# Shaping a helical minibinder against ribosomal protein uL5

Our target is bacterial uL5, a protein of the large ribosomal subunit: MNNLLKQYREKIAPALMANFEYKNKMAVPNLNKIVINVGVGQALKDKEFIEAVVKTLERITGQRPVKTLAKKAISNFKIREGQIIGVMVTLRGAMMWDFVEKLVKITLPRVRDFRGISPKSFDKKGSYSLGLKEYICFPEISQDEVERLHGLQVNVVTTARTEAEGRALLTELGFPFKTEENK

Our starting design is a minibinder of 91 residues: PTIQEIDDMLNELYEVFFEFKEKYEETLDEVYLEAALFVEAMYNNFVFELEDKVSKVDDEDAKRKLKRGKERLIEIEKGQLQLLELYDENQ

Predicted starting complex, target first:
Amino acid sequence: MNNLLKQYREKIAPALMANFEYKNKMAVPNLNKIVINVGVGQALKDKEFIEAVVKTLERITGQRPVKTLAKKAISNFKIREGQIIGVMVTLRGAMMWDFVEKLVKITLPRVRDFRGISPKSFDKKGSYSLGLKEYICFPEISQDEVERLHGLQVNVVTTARTEAEGRALLTELGFPFKTEENK
Amino acid sequence: PTIQEIDDMLNELYEVFFEFKEKYEETLDEVYLEAALFVEAMYNNFVFELEDKVSKVDDEDAKRKLKRGKERLIEIEKGQLQLLELYDENQ
């Protein structure tokens, strides 16, 4: 069993239940899914780069990602219908917990000049979104394997009902939010 | 690209993101969800590039552009979470 999932069940969920005074276990906020996406728009014609991104995401997550096709032209960026514009993967269950543990304990601490993640990117229902500058921070990735740096957008979807509940959940899970003194 | 060119791209991507978001909300056609996710990813990549370039200069106008870019990224990220919720509701 994933160590972070074990901590959630044994320590974090009880702490959240006490803090927010939930009347039953099913009301306690939990992780629902992780959606990771990478835009490849500037490299639309570079098939090797796109395949490298697919391979990289599969290695990081353990799950084969889906290529996103443009279904309409986006003339501002010279994108035509049928071109691959992005790569996306949705993680649930064990793969989700493995990814979150890696993200919090390994990847985020390795980010260059890391000062914490923004606490402002919660929606009203307590889900959270963050961008990672470079996927090279994942332990599965070697600097020799990266020809072009690109960012990842990580969307953490929770079962929380409010921003405060979602923030408390992610804080207890070890997400390193900035303090208000960081500007 | 220059700091000004990146700022111009960010301004355009910001507008396009919310245009695609609105179109998905109106039509529920997945093409607009996919386009919005793509635009968010591009926006984020340009914010990363802008941050790197601004860190190498001592220019208050450049710092102001970066601050606005980061503030708008927060709006886009919240918008994307709303889109993903709507997508799940219609599955």
């Amino acid at each position: 069993m994933n160590n972070l999932l074990k901590q959630y069940r044994e320590k974090i969920a009880p702490a959240l239940m006490a803090n927010f005074e939930y009347k039953n276990k099913m009301a306690v906020p939990n992780l629902n899914k992780i959606v990771i996406n990478v835009g490849v728009g500037q490299a639309l014609k570079d098939k090797e780069f796109i395949e490298a991104v697919v391979k990289t995401l599969e290695r990081i997550t353990g799950q084969r990602p889906v290529k996103t096709l443009a279904k309409k032209a986006i003339s501002n960026f010279k994108i035509r219908e049928g071109q691959i514009i992005g790569v996306m993967v949705t993680l649930r269950g064990a793969m989700m917990w493995d990814f979150v543990e890696k993200l919090v304990k390994i990847t985020l601490p390795r980010v260059r000049d890391f000062r914490g993640i923004s606490p402002k990117s919660f929606d009203k229902k307590g889900s959270y979104s963050l961008g990672l500058k470079e996927y090279i921070c994942f332990p599965e990735i070697s600097q020799d394997e990266v020809e072009r740096l690109h960012g990842l957008q990580v969307n953490v979807v929770t079962t929380a009902r409010t921003e405060a509940e979602g923030r408390a959940l992610l804080t207890e899970l070890g997400f390193p939010f900035k303090t208000e003194e960081n500007k | 690209p220059t700091i000004q060119e990146i700022d111009d791209m960010l301004n355009e991507l910001y507008e396009v993101f919310f245009e695609f978001k609105e179109k998905y909300e109106e039509t529920l056609d997945e093409v607009y969800l996919e386009a919005a996710l793509f635009v968010e990813a591009m926006y984020n990549n340009f914010v990363f590039e802008l941050e790197d370039k601004v860190s190498k200069v001592d220019d208050e106008d450049a710092k102001r552009k970066l601050k606005r870019g980061k503030e708008r990224l927060i709006e886009i990220e919240k918008g994307q979470l709303q889109l993903l919720e709507l997508y799940d509701e219609n599955q």

Let's walk across the site. The binder's first helix lies against target Ile74 and Phe77. Its second runs from target Lys71 across the strands bearing Asn37 and Gln153. Its third covers a largely polar stretch of the target, from Lys120 to Ser129.

Every structure and outcome here is a computer's prediction, and none comes from an experiment. We compare each mutant with the running best, which at first is the starting design.

## The second and third helices and the Phe77 patch

We begin on the binder's third helix, changing lysine 78 to leucine. Predicted binding is sharply reduced. Lys78 rests against target Phe122, and with leucine the binder can no longer be placed confidently on the target. Leucine might seem a natural partner for an aromatic ring, so lysine's reach or charge may be what matters.

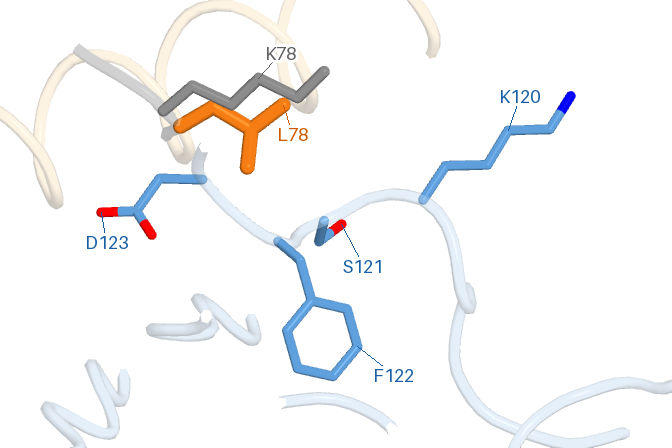
Lysine 78 to leucine, with the old side chain in gray, the new in orange, and target Lys120, Ser121, Phe122 and Asp123 in blue. In every panel, a dashed line is a polar contact in that particular model; the text counts only contacts that most of the models share.

On the second helix, changing asparagine 45 to aspartate leaves predicted binding essentially unchanged. Asn45 hydrogen bonds to the backbone of target Gly151. Aspartate, lacking the amide donor, only grazes it, and binder Phe48 loses touch with target Gly131. That bond appears dispensable, though we keep asparagine.

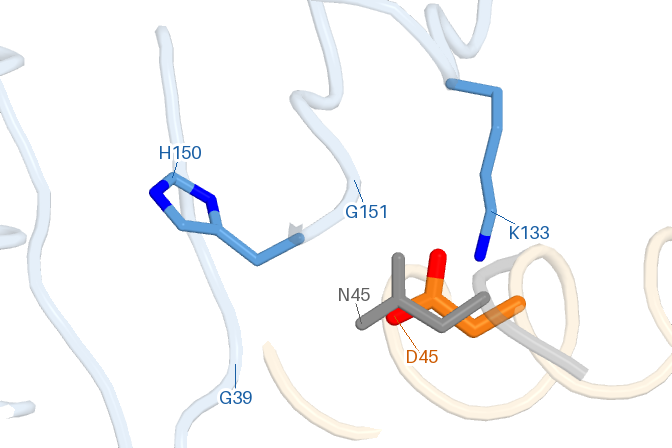
Asparagine 45 to aspartate, near target Gly39, Lys133, His150 and Gly151.

Next is leucine 13 to methionine, on the first helix. Predicted affinity holds steady. Either side chain lies against target Phe77, which seems content with either medium-sized hydrophobic partner. Leucine stays.

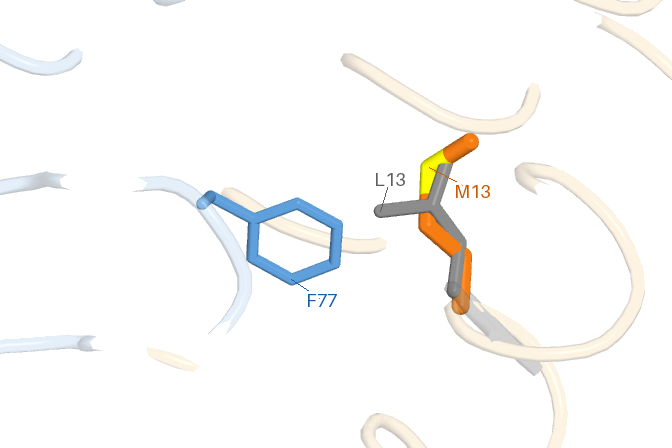
Leucine 13 to methionine, beside target Phe77.

Now we change lysine 78 to glutamate and get a poorer predicted binder. In place of the contact with target Phe122, we again have no reliable arrangement to inspect. Both replacements remove a positive charge near target Asp123, a plausible common cause. The starting design remains the running best.

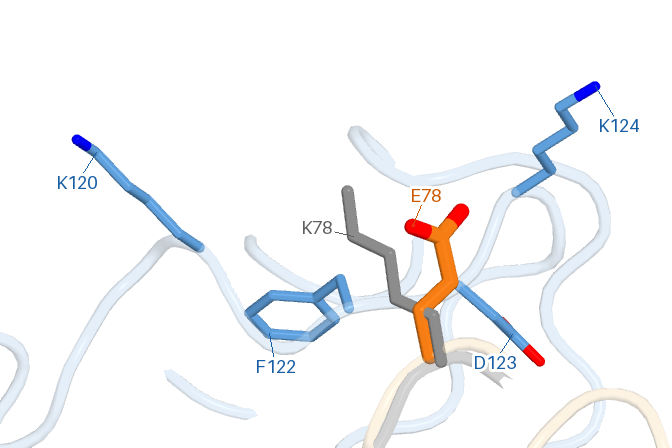
Lysine 78 to glutamate, with target Lys120, Phe122, Asp123 and Lys124.

## The polar surface around Asp123 and Ser129

Farther along the third helix, we take glutamate 85 to histidine. Predicted binding is improved. Glu85 forms a salt bridge with target Lys125, but also sits close to the negative Asp123. Histidine still touches Lys125 and hydrogen bonds to target Asp123 and Ser127, so it probably turns a repulsion into an attraction. Elsewhere, binder Glu40 gains a hydrogen bond to target Ser129, while binder Gln80 loses its bond to Asn155. We carry His85 forward.

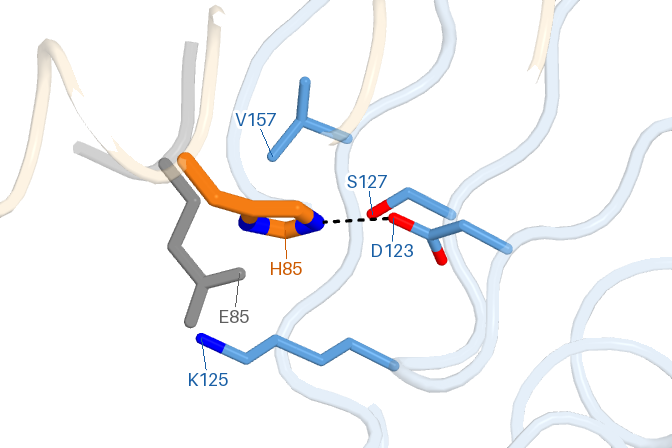
Glutamate 85 to histidine, among target Asp123, Lys125, Ser127 and Val157.

On the second helix we reverse a charge, glutamate 40 to lysine, and the modelled interaction gets stronger. Glu40 hydrogen bonds to target Ser129 and leans on Gln153, whereas lysine bonds to both. Binder Gln80 regains its bond to target Asn155, although binder Asn44 and Asn45 lose theirs to Gln153 and Gly151. With such mixed trading, removing the acid may matter more than any particular bond. Lys40 joins the running best.

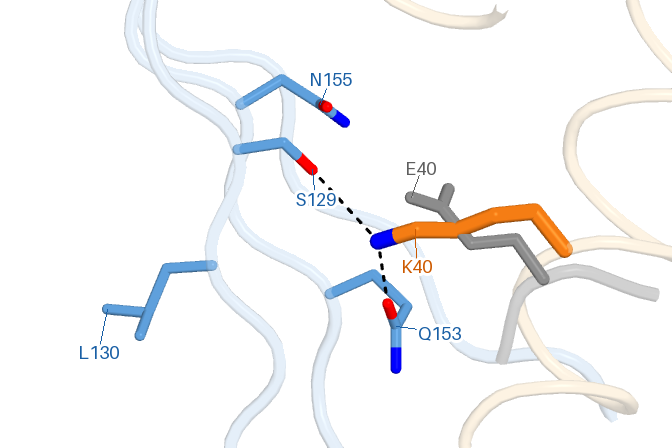
Glutamate 40 to lysine, facing target Ser129, Leu130, Gln153 and Asn155.

What about glutamate 77 to glutamine, on the third helix? Predicted affinity stays about the same. Both residues hydrogen bond to target Ser121 and sit against Ser129, so the job apparently needs no charge. Nearby, binder Asn44 recovers its hydrogen bond as Gln80 gives up its own. We stay with the running best.

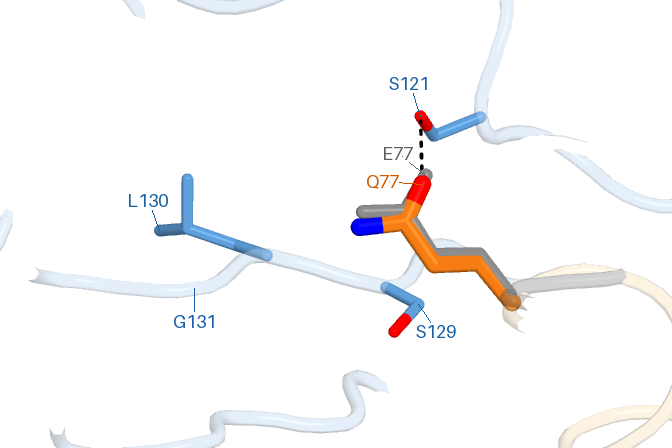
Glutamate 77 to glutamine, with target Ser121, Ser129, Leu130 and Gly131.

## The central strands and the flank from Lys71 to Phe77

The same swap on the first helix, glutamate 12 to glutamine, makes no real difference to predicted binding. Acid and amide are similar in shape, and both rest on target Phe77. Glu12 is retained.

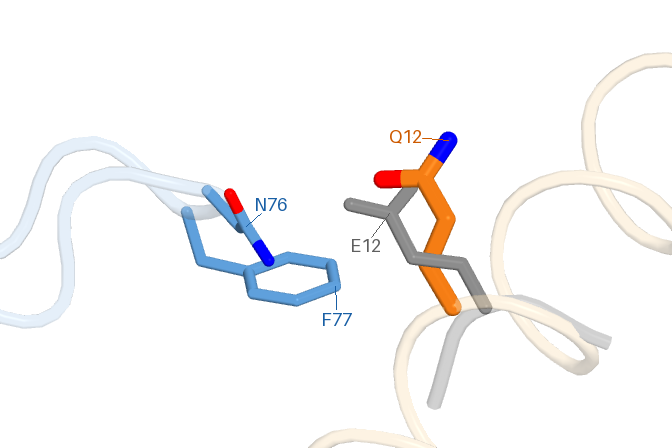
Glutamate 12 to glutamine, next to target Asn76 and Phe77.

On the second helix, we change asparagine 44 to threonine. Predicted affinity decreases steeply. Asn44 lies against target Gln153; threonine keeps that contact and even adds a hydrogen bond, while binder Phe38 loses target Gly39. These contacts do not explain so large a fall. Threonine branches close to the backbone, which may suit this helix poorly. We keep Asn44.

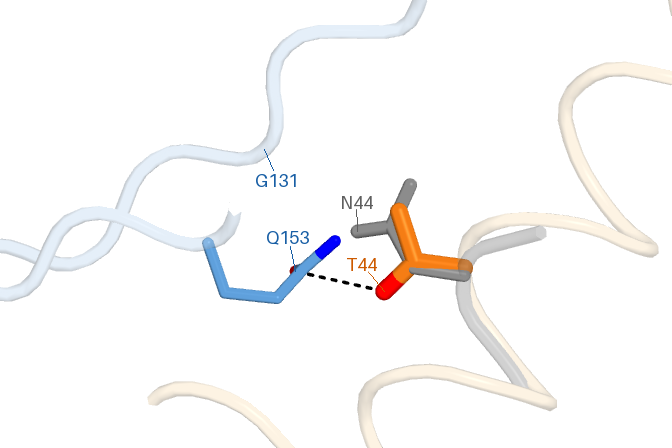
Asparagine 44 to threonine, beside target Gly131 and Gln153.

Our next mutant takes phenylalanine 38 to alanine, and it is a better predicted binder. The ring touches target Gly39, Gly41, Ile79 and Ile85, while alanine reaches only Ile85. But binder Glu12 now meets target Ile74 and Ser75, hydrogen bonding to the Ser75 backbone, as binder Phe20 leaves Ile74. Perhaps the bulky ring keeps the surfaces from settling together. Ala38 goes forward.

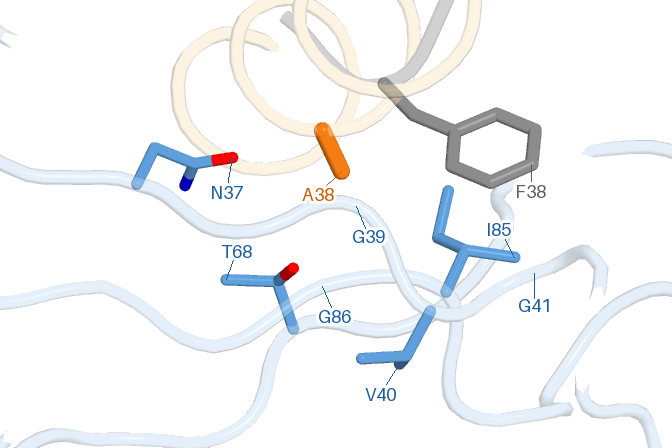
Phenylalanine 38 to alanine, with target residues including Gly39, Gly41, Thr68 and Ile85.

We try the same truncation on the first helix, phenylalanine 20 to alanine. The modelled interaction gets weaker. Phe20 lies along target Lys71 and Lys72, whereas alanine finds no lasting contact. Binder Glu19 also slips off Lys72, and binder Lys40 loses its bond to target Ser129. This ring probably provides useful cover for the target lysines' hydrocarbon stems, and it stays.

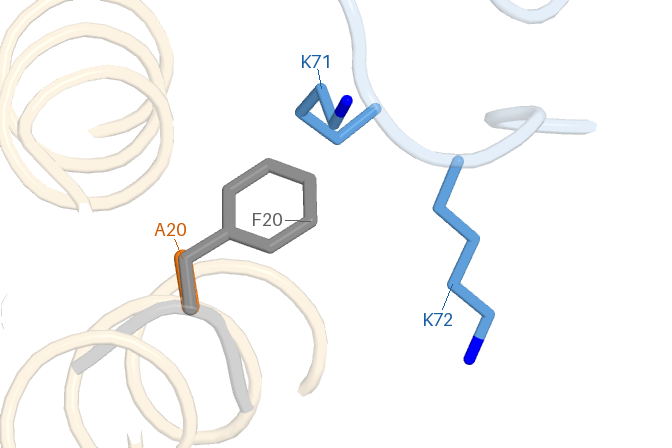
Phenylalanine 20 to alanine, alongside target Lys71 and Lys72.

Now two mutations come together, lysine 40 to glycine and glutamate 77 to glutamine. Predicted affinity increases. Glycine gives up lysine's hydrogen bonds to target Ser129 and Gln153, while Gln77 preserves the contacts with Ser121 and Ser129. Binder Ala35, Ala38 and Ala41 gain contacts with target Lys71, Thr68 and Asn37, respectively, though binder Val16 and Glu34 lose some packing.

Less bulk may let the second helix settle closer. Glutamine alone was neutral earlier, which points toward glycine, but that was in a different background. We carry both forward.

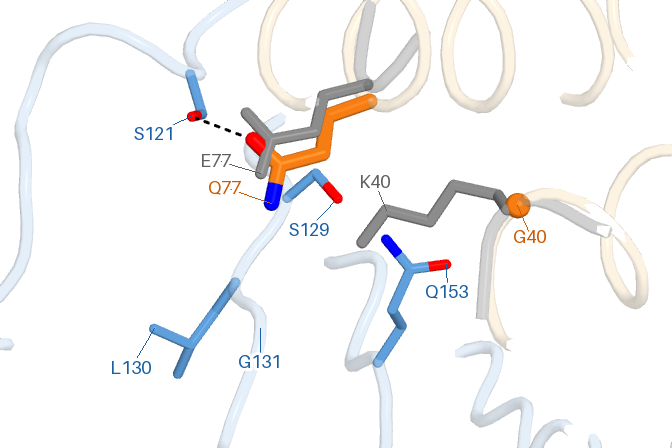
Lysine 40 to glycine and glutamate 77 to glutamine, near target Ser121, Ser129 and Gln153.

## Hydrophobic contacts along the second and third helices

We pair leucine 37 to proline with leucine 81 to lysine. The result is a far poorer predicted binder. Position 37 shifts from target Met88 to Asn37. Leu81 spans target Asp123, Ser127, Tyr128, Ser129 and Asn155; lysine loses Asn155 but hydrogen bonds to Ser129 and the Ser121 backbone. Binder Ala41 also loses its backbone bond to target Gln153. Proline may distort the helix, and burying lysine may be costly, but we cannot separate the two. Neither is kept.

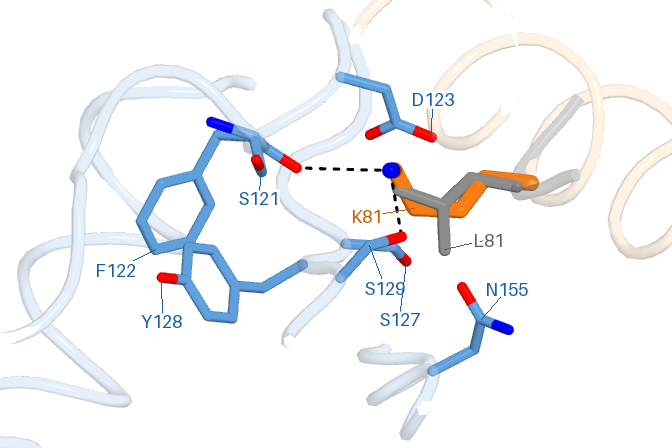
Leucine 81 to lysine, with target residues including Ser121, Asp123, Ser129 and Asn155.

With valine 31 to lysine and phenylalanine 46 to tyrosine, the modelled interaction is about as strong as before. Position 31 still meets target Lys71, and either ring at 46 lies against target Gln42 and Phe77. Binder Asn44 gains a bond to the target's Leu132 backbone, while binder Met42 loses Ile85. The pair seems tolerated, but we leave it behind.

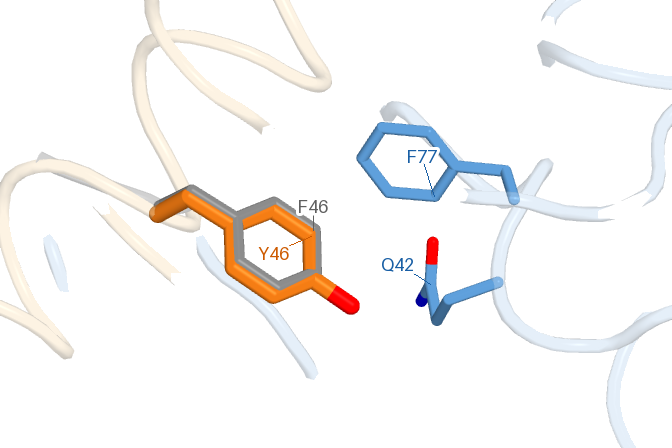
Phenylalanine 46 to tyrosine, beside target Gln42 and Phe77.

Enlarging phenylalanine 48 to tryptophan leaves predicted affinity much where it is. Phenylalanine covers target Gly131, Leu132 and Lys133; tryptophan keeps only Lys133, while binder Glu34 regains target Met88. The larger ring appears to offer no advantage, so Phe48 remains.

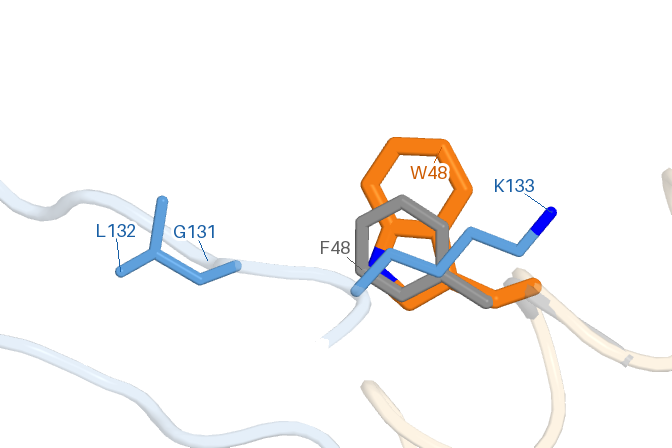
Phenylalanine 48 to tryptophan, with target Gly131, Leu132 and Lys133.

We turn to valine 31 to leucine together with glutamate 34 to serine. Predicted binding is effectively unchanged. Leucine touches target Lys71 as valine does, and neither residue at 34 more than brushes target Thr68 and Met88. Binder Asp29 gains a salt bridge to Lys71 while binder Leu37 loses Met88, changes that may offset each other. The running best stands.

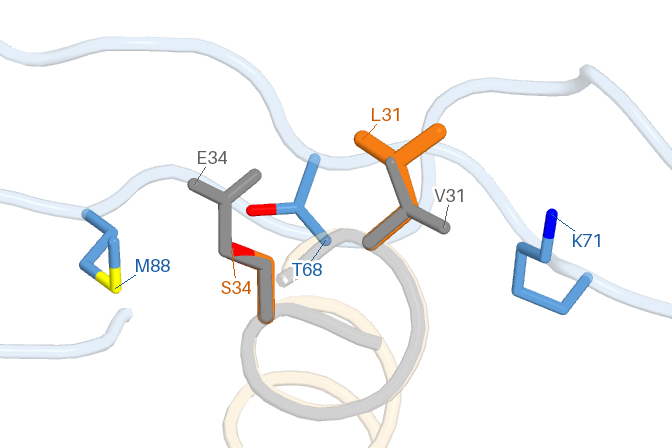
Valine 31 to leucine and glutamate 34 to serine, near target Thr68, Lys71 and Met88.

## The whole interface

The best design overall differs from the start at Ala38, Gly40, Gln77 and His85. It is a far better predicted binder, with a confidently modelled interface.

Here is its sequence: PTIQEIDDMLNELYEVFFEFKEKYEETLDEVYLEAALAVGAMYNNFVFELEDKVSKVDDEDAKRKLKRGKERLIEIQKGQLQLLHLYDENQ

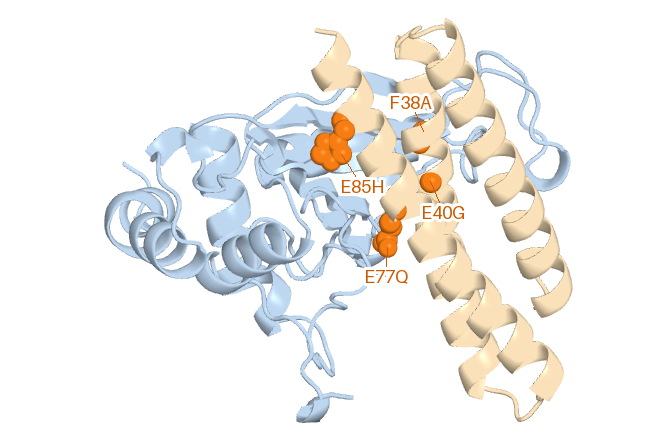
The final complex, with the target in pale blue, the binder in pale orange and the side chains that differ from the start as orange spheres.

So what does uL5 want from a binder? On the first helix, the predictions favor a large side chain such as Phe20 against target Lys71 and Lys72, and accept leucine or methionine at 13 against Phe77. On the second, they favor small residues facing the central strands: alanine at 38 and, alongside Gln77, glycine at 40. Asparagine at 44 suits target Gln153, while the aromatic positions 46 and 48 tolerate the other rings tried.

On the third helix, the predictions favor histidine at 85, bonding to target Asp123 and Ser127, and accept an acid or amide at 77 for Ser121. They also favor lysine at 78, even though it shows no steady contact in the final model. The leucines at 37 and 81 are safest kept, with the caveat that they were only changed together.

The predictions argue against glutamate at 40, 78 or 85, leucine at 78, threonine at 44, alanine at 20, a bulky ring at 38, and proline at 37 combined with lysine at 81. Across this site, modelled binding seems to depend more on how the helices fit than on adding hydrogen bonds.